# Mutating a minibinder against a Sulfobacillus Rrf2-family regulator

The starting design is a 69-residue minibinder with three helices, set against a BadM/Rrf2-family transcriptional regulator from Sulfobacillus.

Target: MNGLKTSLKVGLQILKQLALADGEPVTVRFLAETLQQSDKYLEQLLLPLRRARIVRSIRGAHGGYALARPAKQIRLHEIVAVLQGAFVFCDCGNQKCHECVNPEFWQELETCIDEALASVTLADVIHPTVKPRRLAPTVVEGPWVQGGLGI

Starting binder: DDDEDAIEAVLKLLEIFKAAANSDHGMSLRQALRILKDFAEETDNSIVKKLVKSFRDSLKSLLSRYSSS

Structure prediction before any mutation:
């Protein structure tokens, strides 16, 4: 299992749960149970998301985590950058990548990818736009919206 | 779960983007765009189609800017 795919997948699942809670705090315990992940692993993903102001922590007896901004204002490129590091084509990750014949081309290509990722928001990912009527909505109703809202 | 399908589609698309960026064995940008186009046509996921369209639009803009300077 690629660490890249797993951390981004779980990170997006966390953000989906926070978005469904619509600003109500979600505990790490609830996320761990819902996503079938350890509390420790989730905390490791939540830390960089908090540092990047994608999520915020809420203290107190009713504390937890919530989105720091509306889902429609959180762009996919922010999430990818936080959870994967910069989307860098020099994935061999060493200084020798600058031995490439045309580093400017690769930088411009990175920009194209960033622009494409910036065109999609978290809201787009968690609410796919093309759905047949009467299929998906009834399945999504569940306990993770126990913040008082039915969806 | 349609949300899980959307997440998996985003992950797959990012893998294709990464492969296009890492042309260690000579994959051309043209080949990567063809792979992306084929993937977008084969999927029903609107997020994948949107991402591929946005990437292709940005790349066309880049190539136009590069050749028109």
């Amino acid at each position: 299992m690629n660490g890249l795919k797993t951390s981004l997948k779980v990170g997006l699942q966390i953000l989906k749960q926070l978005a469904l809670a619509d600003g109500e705090p979600v505990t790490v315990r609830f996320l761990a149970e819902t996503l079938q992940q350890s509390d420790k692993y989730l905390e490791q993903l939540l830390l960089p998301l908090r540092r990047a102001r994608i999520v915020r922590s809420i203290r107190g007896a009713h504390g937890g985590y919530a989105l720091a901004r509306p889902a429609k204002q959180i762009r996919l490129h922010e999430i990818v950058a936080v959870l994967q590091g910069a989307f860098v084509f020099c994935d061999c990750g060493n200084q020798k990548c600058h031995e490439c014949v045309n580093p400017e081309f690769w930088q411009e290509l990175e920009t194209c990818i960033d622009e494409a990722l910036a065109s999609v928001t978290l809201a787009d990912v968690i609410h796919p736009t093309v759905k047949p009527r009467r299929l998906a909505p009834t399945v999504v109703e569940g306990p993770w919206v126990q913040g008082g809202l039915g969806i | 779960d349609d949300d899980e399908d959307a997440i998996e589609a985003v992950l797959k698309l990012l893998e294709i983007f990464k492969a296009a960026a890492n042309s260690d064995h000579g994959m051309s940008l043209r080949q990567a765009l063809r792979i992306l186009k084929d993937f977008a046509e084969e999927t029903d996921n609107s997020i994948v189609k949107k991402l591929v369209k946005s990437f292709r639009d940005s790349l066309k803009s880049l190539l136009s800017r590069y050749s028109s300077s």

Binder helix 1 lies against target L8, L12 and F87, while helix 3 follows the target's E108–V120 stretch. All structures and outcomes here are model predictions, untested by experiment. Each variant is compared with the baseline, the best design so far.

## 1. L11D/F55W

Q: Binder L11 contacts target K5, L8 and K9; F55 contacts target L109, C112 and I113. Is L11D/F55W predicted to make binding less effective?

A: No, about equally effective, so the baseline stays. D11 keeps only target K9, while W55 reaches target I113, A116 and L117. Gains may offset losses.

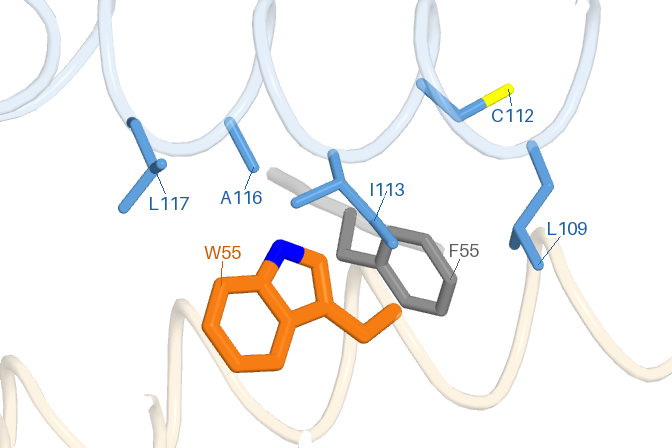
F55W beside target C112, I113 and L117, with the old side chain gray, the new orange and target residues blue. Here and below, any dashes link polar atoms that lie close in one sampled model; only those that persist from model to model count as bonds in the text.

## 2. L59M

Q: Binder L59 grazes target L109 and C112. What does L59M do to predicted affinity?

A: Nothing discernible, and it is dropped. Methionine, similarly hydrophobic, rests on target L109.

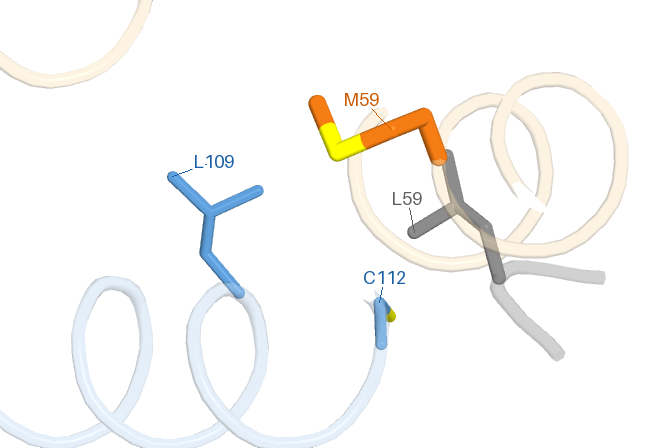
L59M near target L109 and C112.

## 3. S23M/L62Y

Q: Binder S23 brushes target W106; L62 lies on target E108 and C112. Does S23M/L62Y weaken or strengthen the modelled grip?

A: It weakens it, so the baseline stands. The complex cannot be placed reliably, leaving no contacts to explain why.

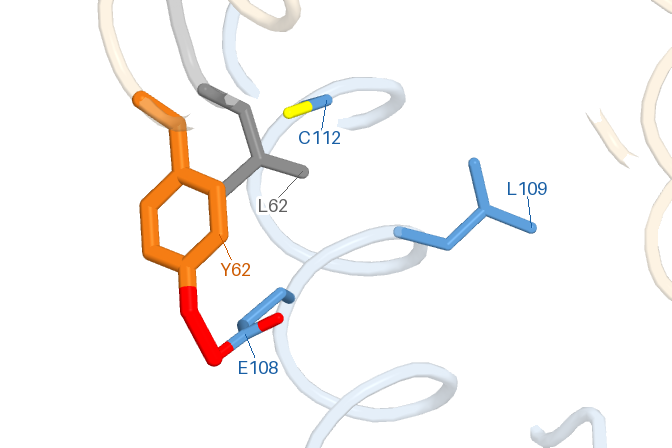
L62Y with target E108, L109 and C112.

## 4. S54N

Q: Binder S54 sits against target A116. Is S54N expected to impair binding?

A: No, it does about as well and is not kept. Asparagine hydrogen-bonds to target S119 instead, apparently an even trade.

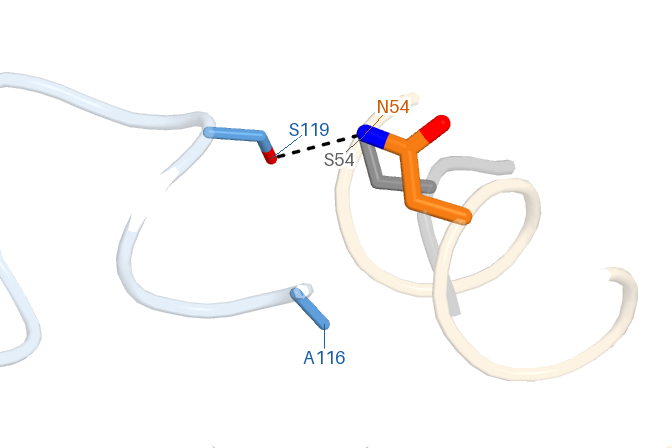
S54N near target A116 and S119.

## 5. L51I

Q: Binder L51 meets target A116, L117 and V120. How does L51I affect computed affinity?

A: It increases, making this the baseline. I51 keeps target A116 and V120 but loses L117. Its branching may fit better, though the contacts alone do not explain the gain.

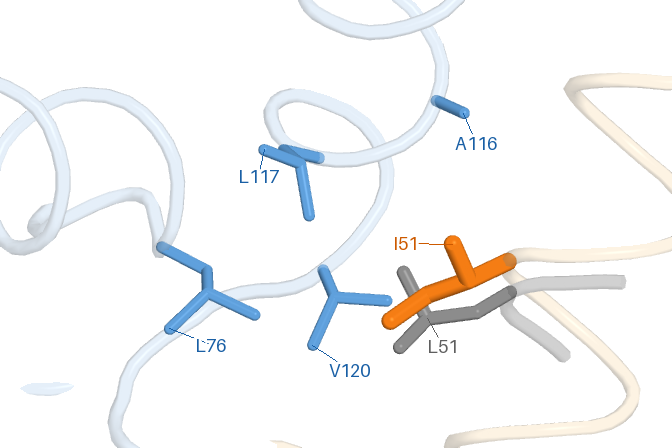
L51I among target A116, L117 and V120.

## 6. E4Q/K18R

Q: Binder E4 hydrogen-bonds to target Q13 and pairs with target K16; K18 skims target L4, Q84 and F87. Does E4Q/K18R loosen or tighten the predicted grip?

A: Neither, so the baseline stays. Q4 loses those bonds, while R18 hydrogen-bonds to the target backbone at Q84 and G85, perhaps compensating.

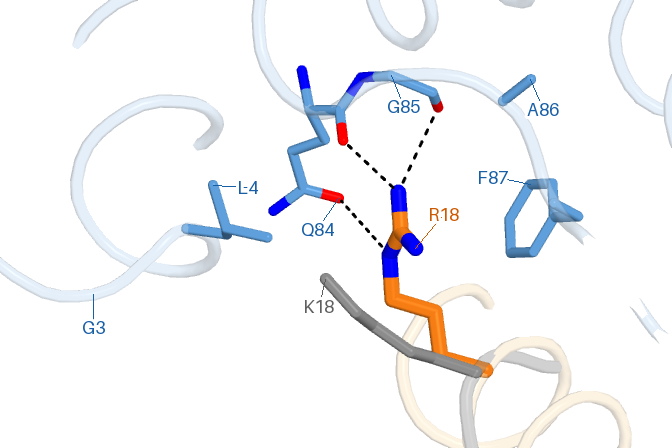
K18R beside target Q84, G85 and F87.

## 7. L63M

Q: Binder L63 rests on target F105. Does L63M make modelled binding less effective?

A: No, it is comparable, and the baseline holds. Methionine covers the same ring, which seems to accept either hydrophobic chain.

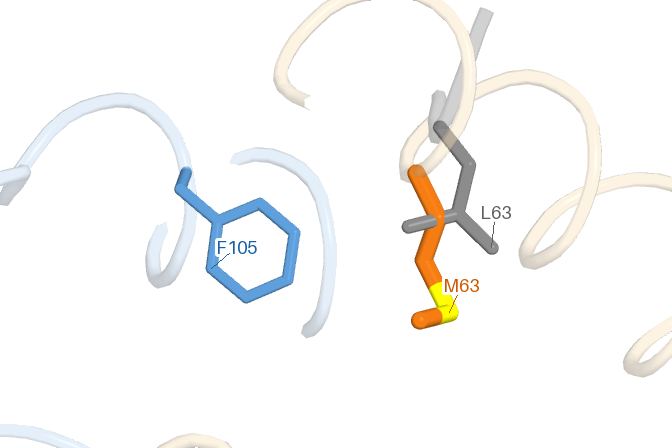
L63M at target F105, with the old binder overlaid on the new pose.

## 8. L14M/E15Q/I47F/S58V

Q: Binder L14 touches target F87 and L117, E15 pairs with target K5, I47 meets target V120 and D124, and S58 contacts target C112 and E115. How does predicted affinity respond to L14M/E15Q/I47F/S58V?

A: It decreases, and the variant is dropped. The binder shifts. M14 adds target L8 and V80, but Q15 loses the salt bridge, F47 leaves target V120, and V58 cannot hydrogen-bond to target E115. Any of these losses could contribute.

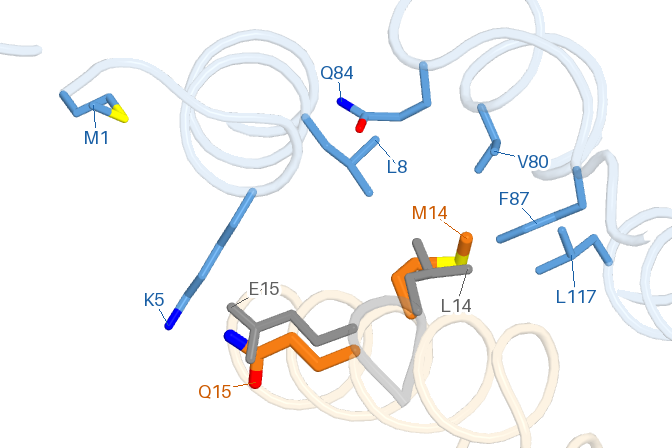
L14M and E15Q near target K5, L8, V80 and F87.

## 9. A21F/S61R/L62R/L63M

Q: Binder A21 touches target F89, S61 has no steady partner, L62 spans target F105, E108, L109 and C112, and L63 meets target F105. Does A21F/S61R/L62R/L63M weaken or strengthen the computed grip?

A: It strengthens it, and all four carry forward. In a shifted pose, F21 adds target L109 and I113, and M63 spreads onto target E108, L109 and C112. Both arginines form salt bridges with target E115, and R62 also with target E108. Covering hydrophobic surface while matching nearby acids plausibly helps, but individual contributions are unresolved.

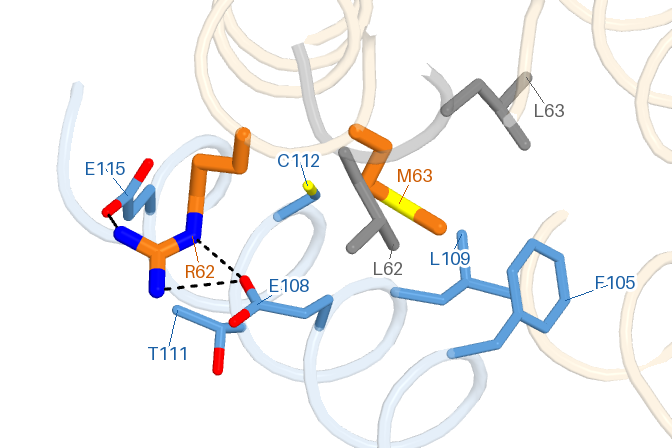
L62R and L63M against target F105, E108, C112 and E115.

## 10. K18L/I47V

Q: Binder K18 touches target L4; I47 touches target V120 and D124. Is K18L/I47V predicted to reduce binding?

A: No, it improves it and becomes the baseline. L18 adds target G3 and F87, V47 adds target V125, and more of binder helix 1 meets target L4. Leucine probably suits this nonpolar patch, though either mutation could be responsible.

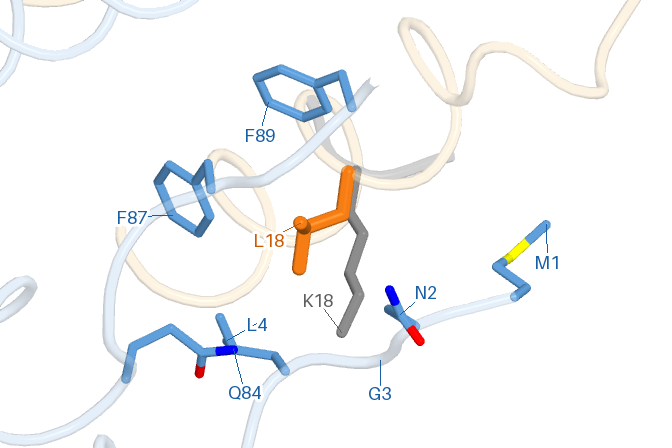
K18L near target G3, L4 and F87.

## 11. E4D/I7V

Q: Binder E4 now only grazes target Q13 and K16; I7 contacts target L12. What is the effect of E4D/I7V on modelled affinity?

A: None is discernible, so neither is kept. D4 stays peripheral, while V7 retains target L12 and adds V125, suggesting a smaller hydrophobe suffices.

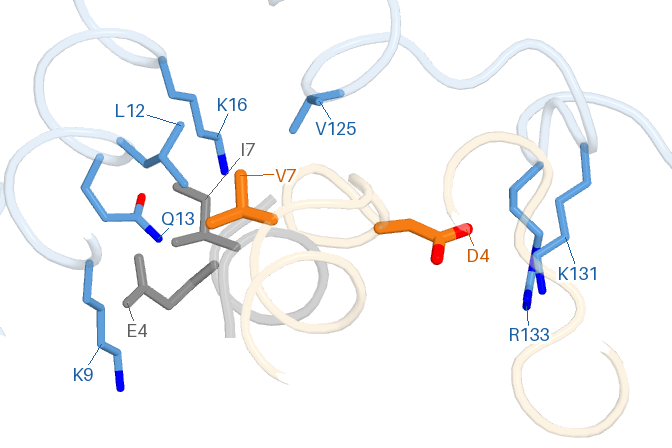
I7V and E4D with target L12, Q13, K16 and V125.

## 12. E15A

Q: Binder E15 lies against target L4. Does E15A weaken or strengthen the expected grip?

A: Neither, and the baseline remains. Alanine hardly reaches target L4, so that contact probably contributes little.

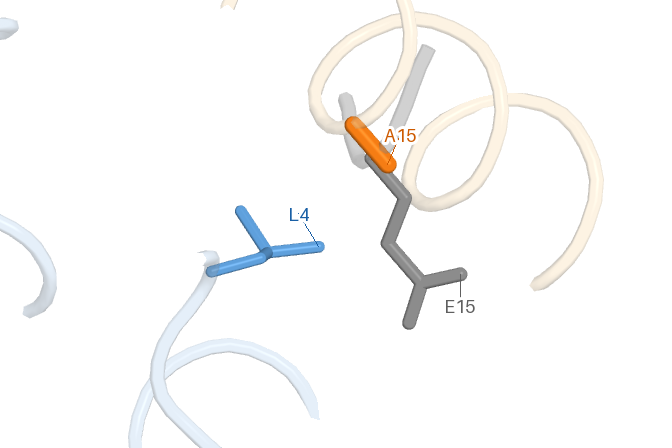
E15A beside target L4.

## 13. L59V

Q: Binder L59 now contacts target C112. Does L59V render computed binding less effective?

A: No, more effective, and it is adopted. V59 still touches target C112. Far away, binder D5 gains target K16 and I126, and binder A6 forms a backbone hydrogen bond with target V125. A compact side chain may let the binder settle better, but the link is uncertain.

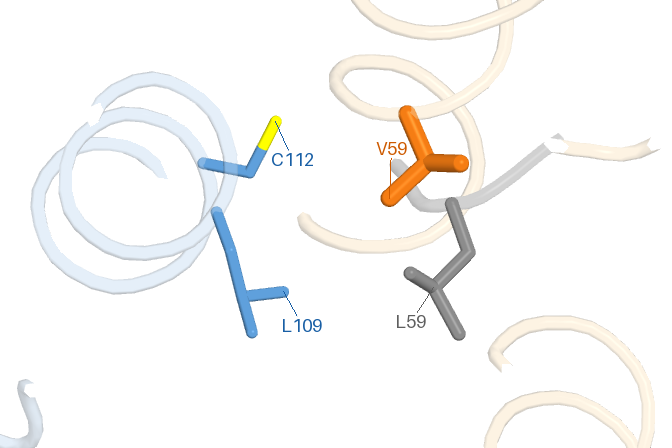
L59V near target L109 and C112.

## 14. D3G/A6L/S54F/Y66K

Q: Binder D3 touches target V130, A6 meets target V125, S54 target A116, and Y66 target F105. How does D3G/A6L/S54F/Y66K change predicted affinity?

A: It falls sharply, so the baseline stays. G3 makes only glancing contact, L6 lacks the backbone hydrogen bond, and K66 leaves the target. F54 adds target S119, while binder D5 loses its partners. Lost packing and added bulk may both matter.

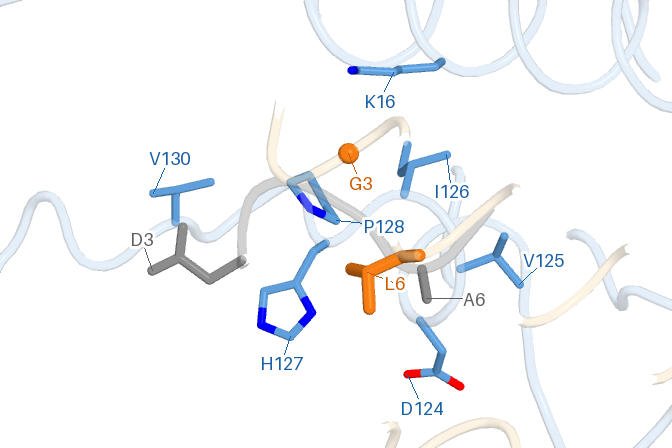
A6L and D3G near target V125, H127 and V130.

## 15. D5T/A6T/S23A/S54A

Q: Binder D5 contacts target K16 and I126, A6 target V125, S23 target F89 and W106, and S54 target A116. Does D5T/A6T/S23A/S54A loosen or tighten the modelled grip?

A: Neither, and it is set aside. T5 disengages and T6 loses the backbone bond, but binder D3 takes over target K16 and I126. A23 hydrogen-bonds to target F89 through its backbone, and A54 keeps target A116. These serine hydroxyls appear dispensable.

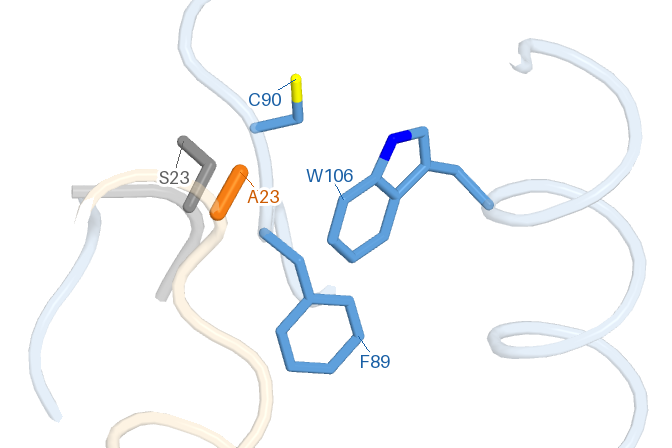
S23A beside target F89, C90 and W106.

## 16. A6T

Q: Binder A6 touches and hydrogen-bonds to target V125. Is A6T alone expected to make binding less effective?

A: No, about equally effective, so the baseline holds. Threonine keeps the packing without the bond. Binder E4 replaces D5 as the salt-bridge partner of target K16, suggesting an adaptable acidic loop.

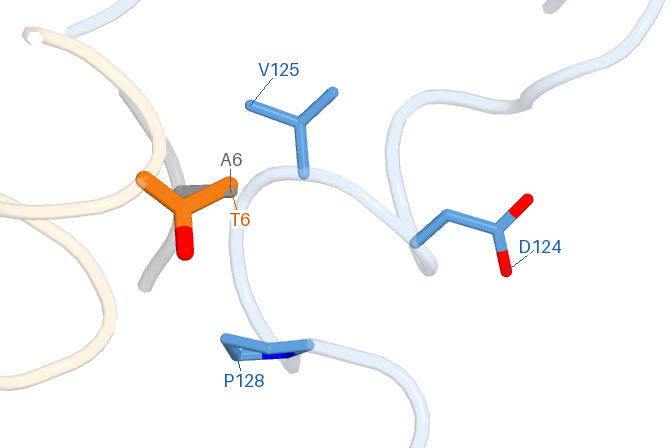
A6T near target D124, V125 and P128.

## 17. I7E/L29A

Q: Binder I7 rests on target L12 and K16; L29 rests on target F105. What does I7E/L29A do to computed affinity?

A: It drops steeply, and the variant is discarded. The binder shifts, E7 only skims the target, and binder D5 and A6 lose their bonds. A29 still touches target F105. Charge beside target L12 is a likely cause, though shrinking binder L29 could also hurt.

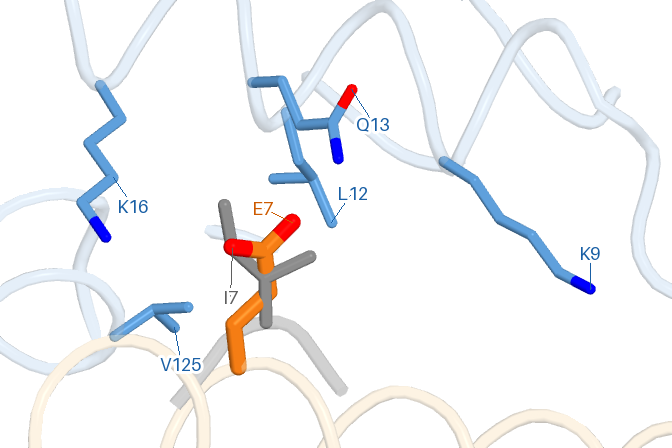
I7E among target K9, L12, K16 and V125.

## What the predictions favor

The best design is variant 13, carrying K18L/A21F/I47V/L51I/L59V/S61R/L62R/L63M. Its interface is confidently modelled, and it is predicted to bind far better than the start.

Final binder: DDDEDAIEAVLKLLEIFLAAFNSDHGMSLRQALRILKDFAEETDNSVVKKIVKSFRDSVKRRMSRYSSS

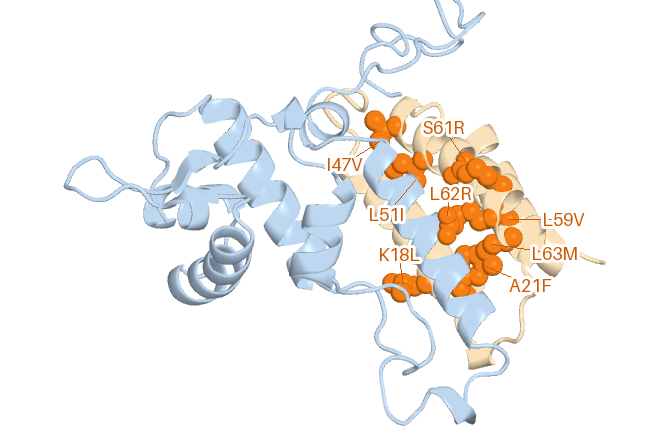
The final complex, with the target pale blue, the binder pale orange and mutated side chains as orange spheres.

On binder helix 1, the predictions favor hydrophobes: isoleucine or valine at 7 against target L12, leucine at 14 and 18 around target F87, and phenylalanine at 21 between target F89 and L109.

On helix 3, they favor branched V47, I51 and V59 along target C112–V125, an aromatic at 55 over target I113, and M63 near target F105. Arginines at binder 61 and 62 complement target E108 and E115, while the binder's acidic opening loop suits target K16. Binder 15 tolerates alanine, and 54 accepts alanine, serine or asparagine.

Be wary of charge at binder 7, shrinking 29, bulk at 6, 23, 47 or 54, tyrosine at 62, and losing Y66. Each appears in a variant with weaker predicted binding, but always alongside other mutations, so none is individually shown to be harmful.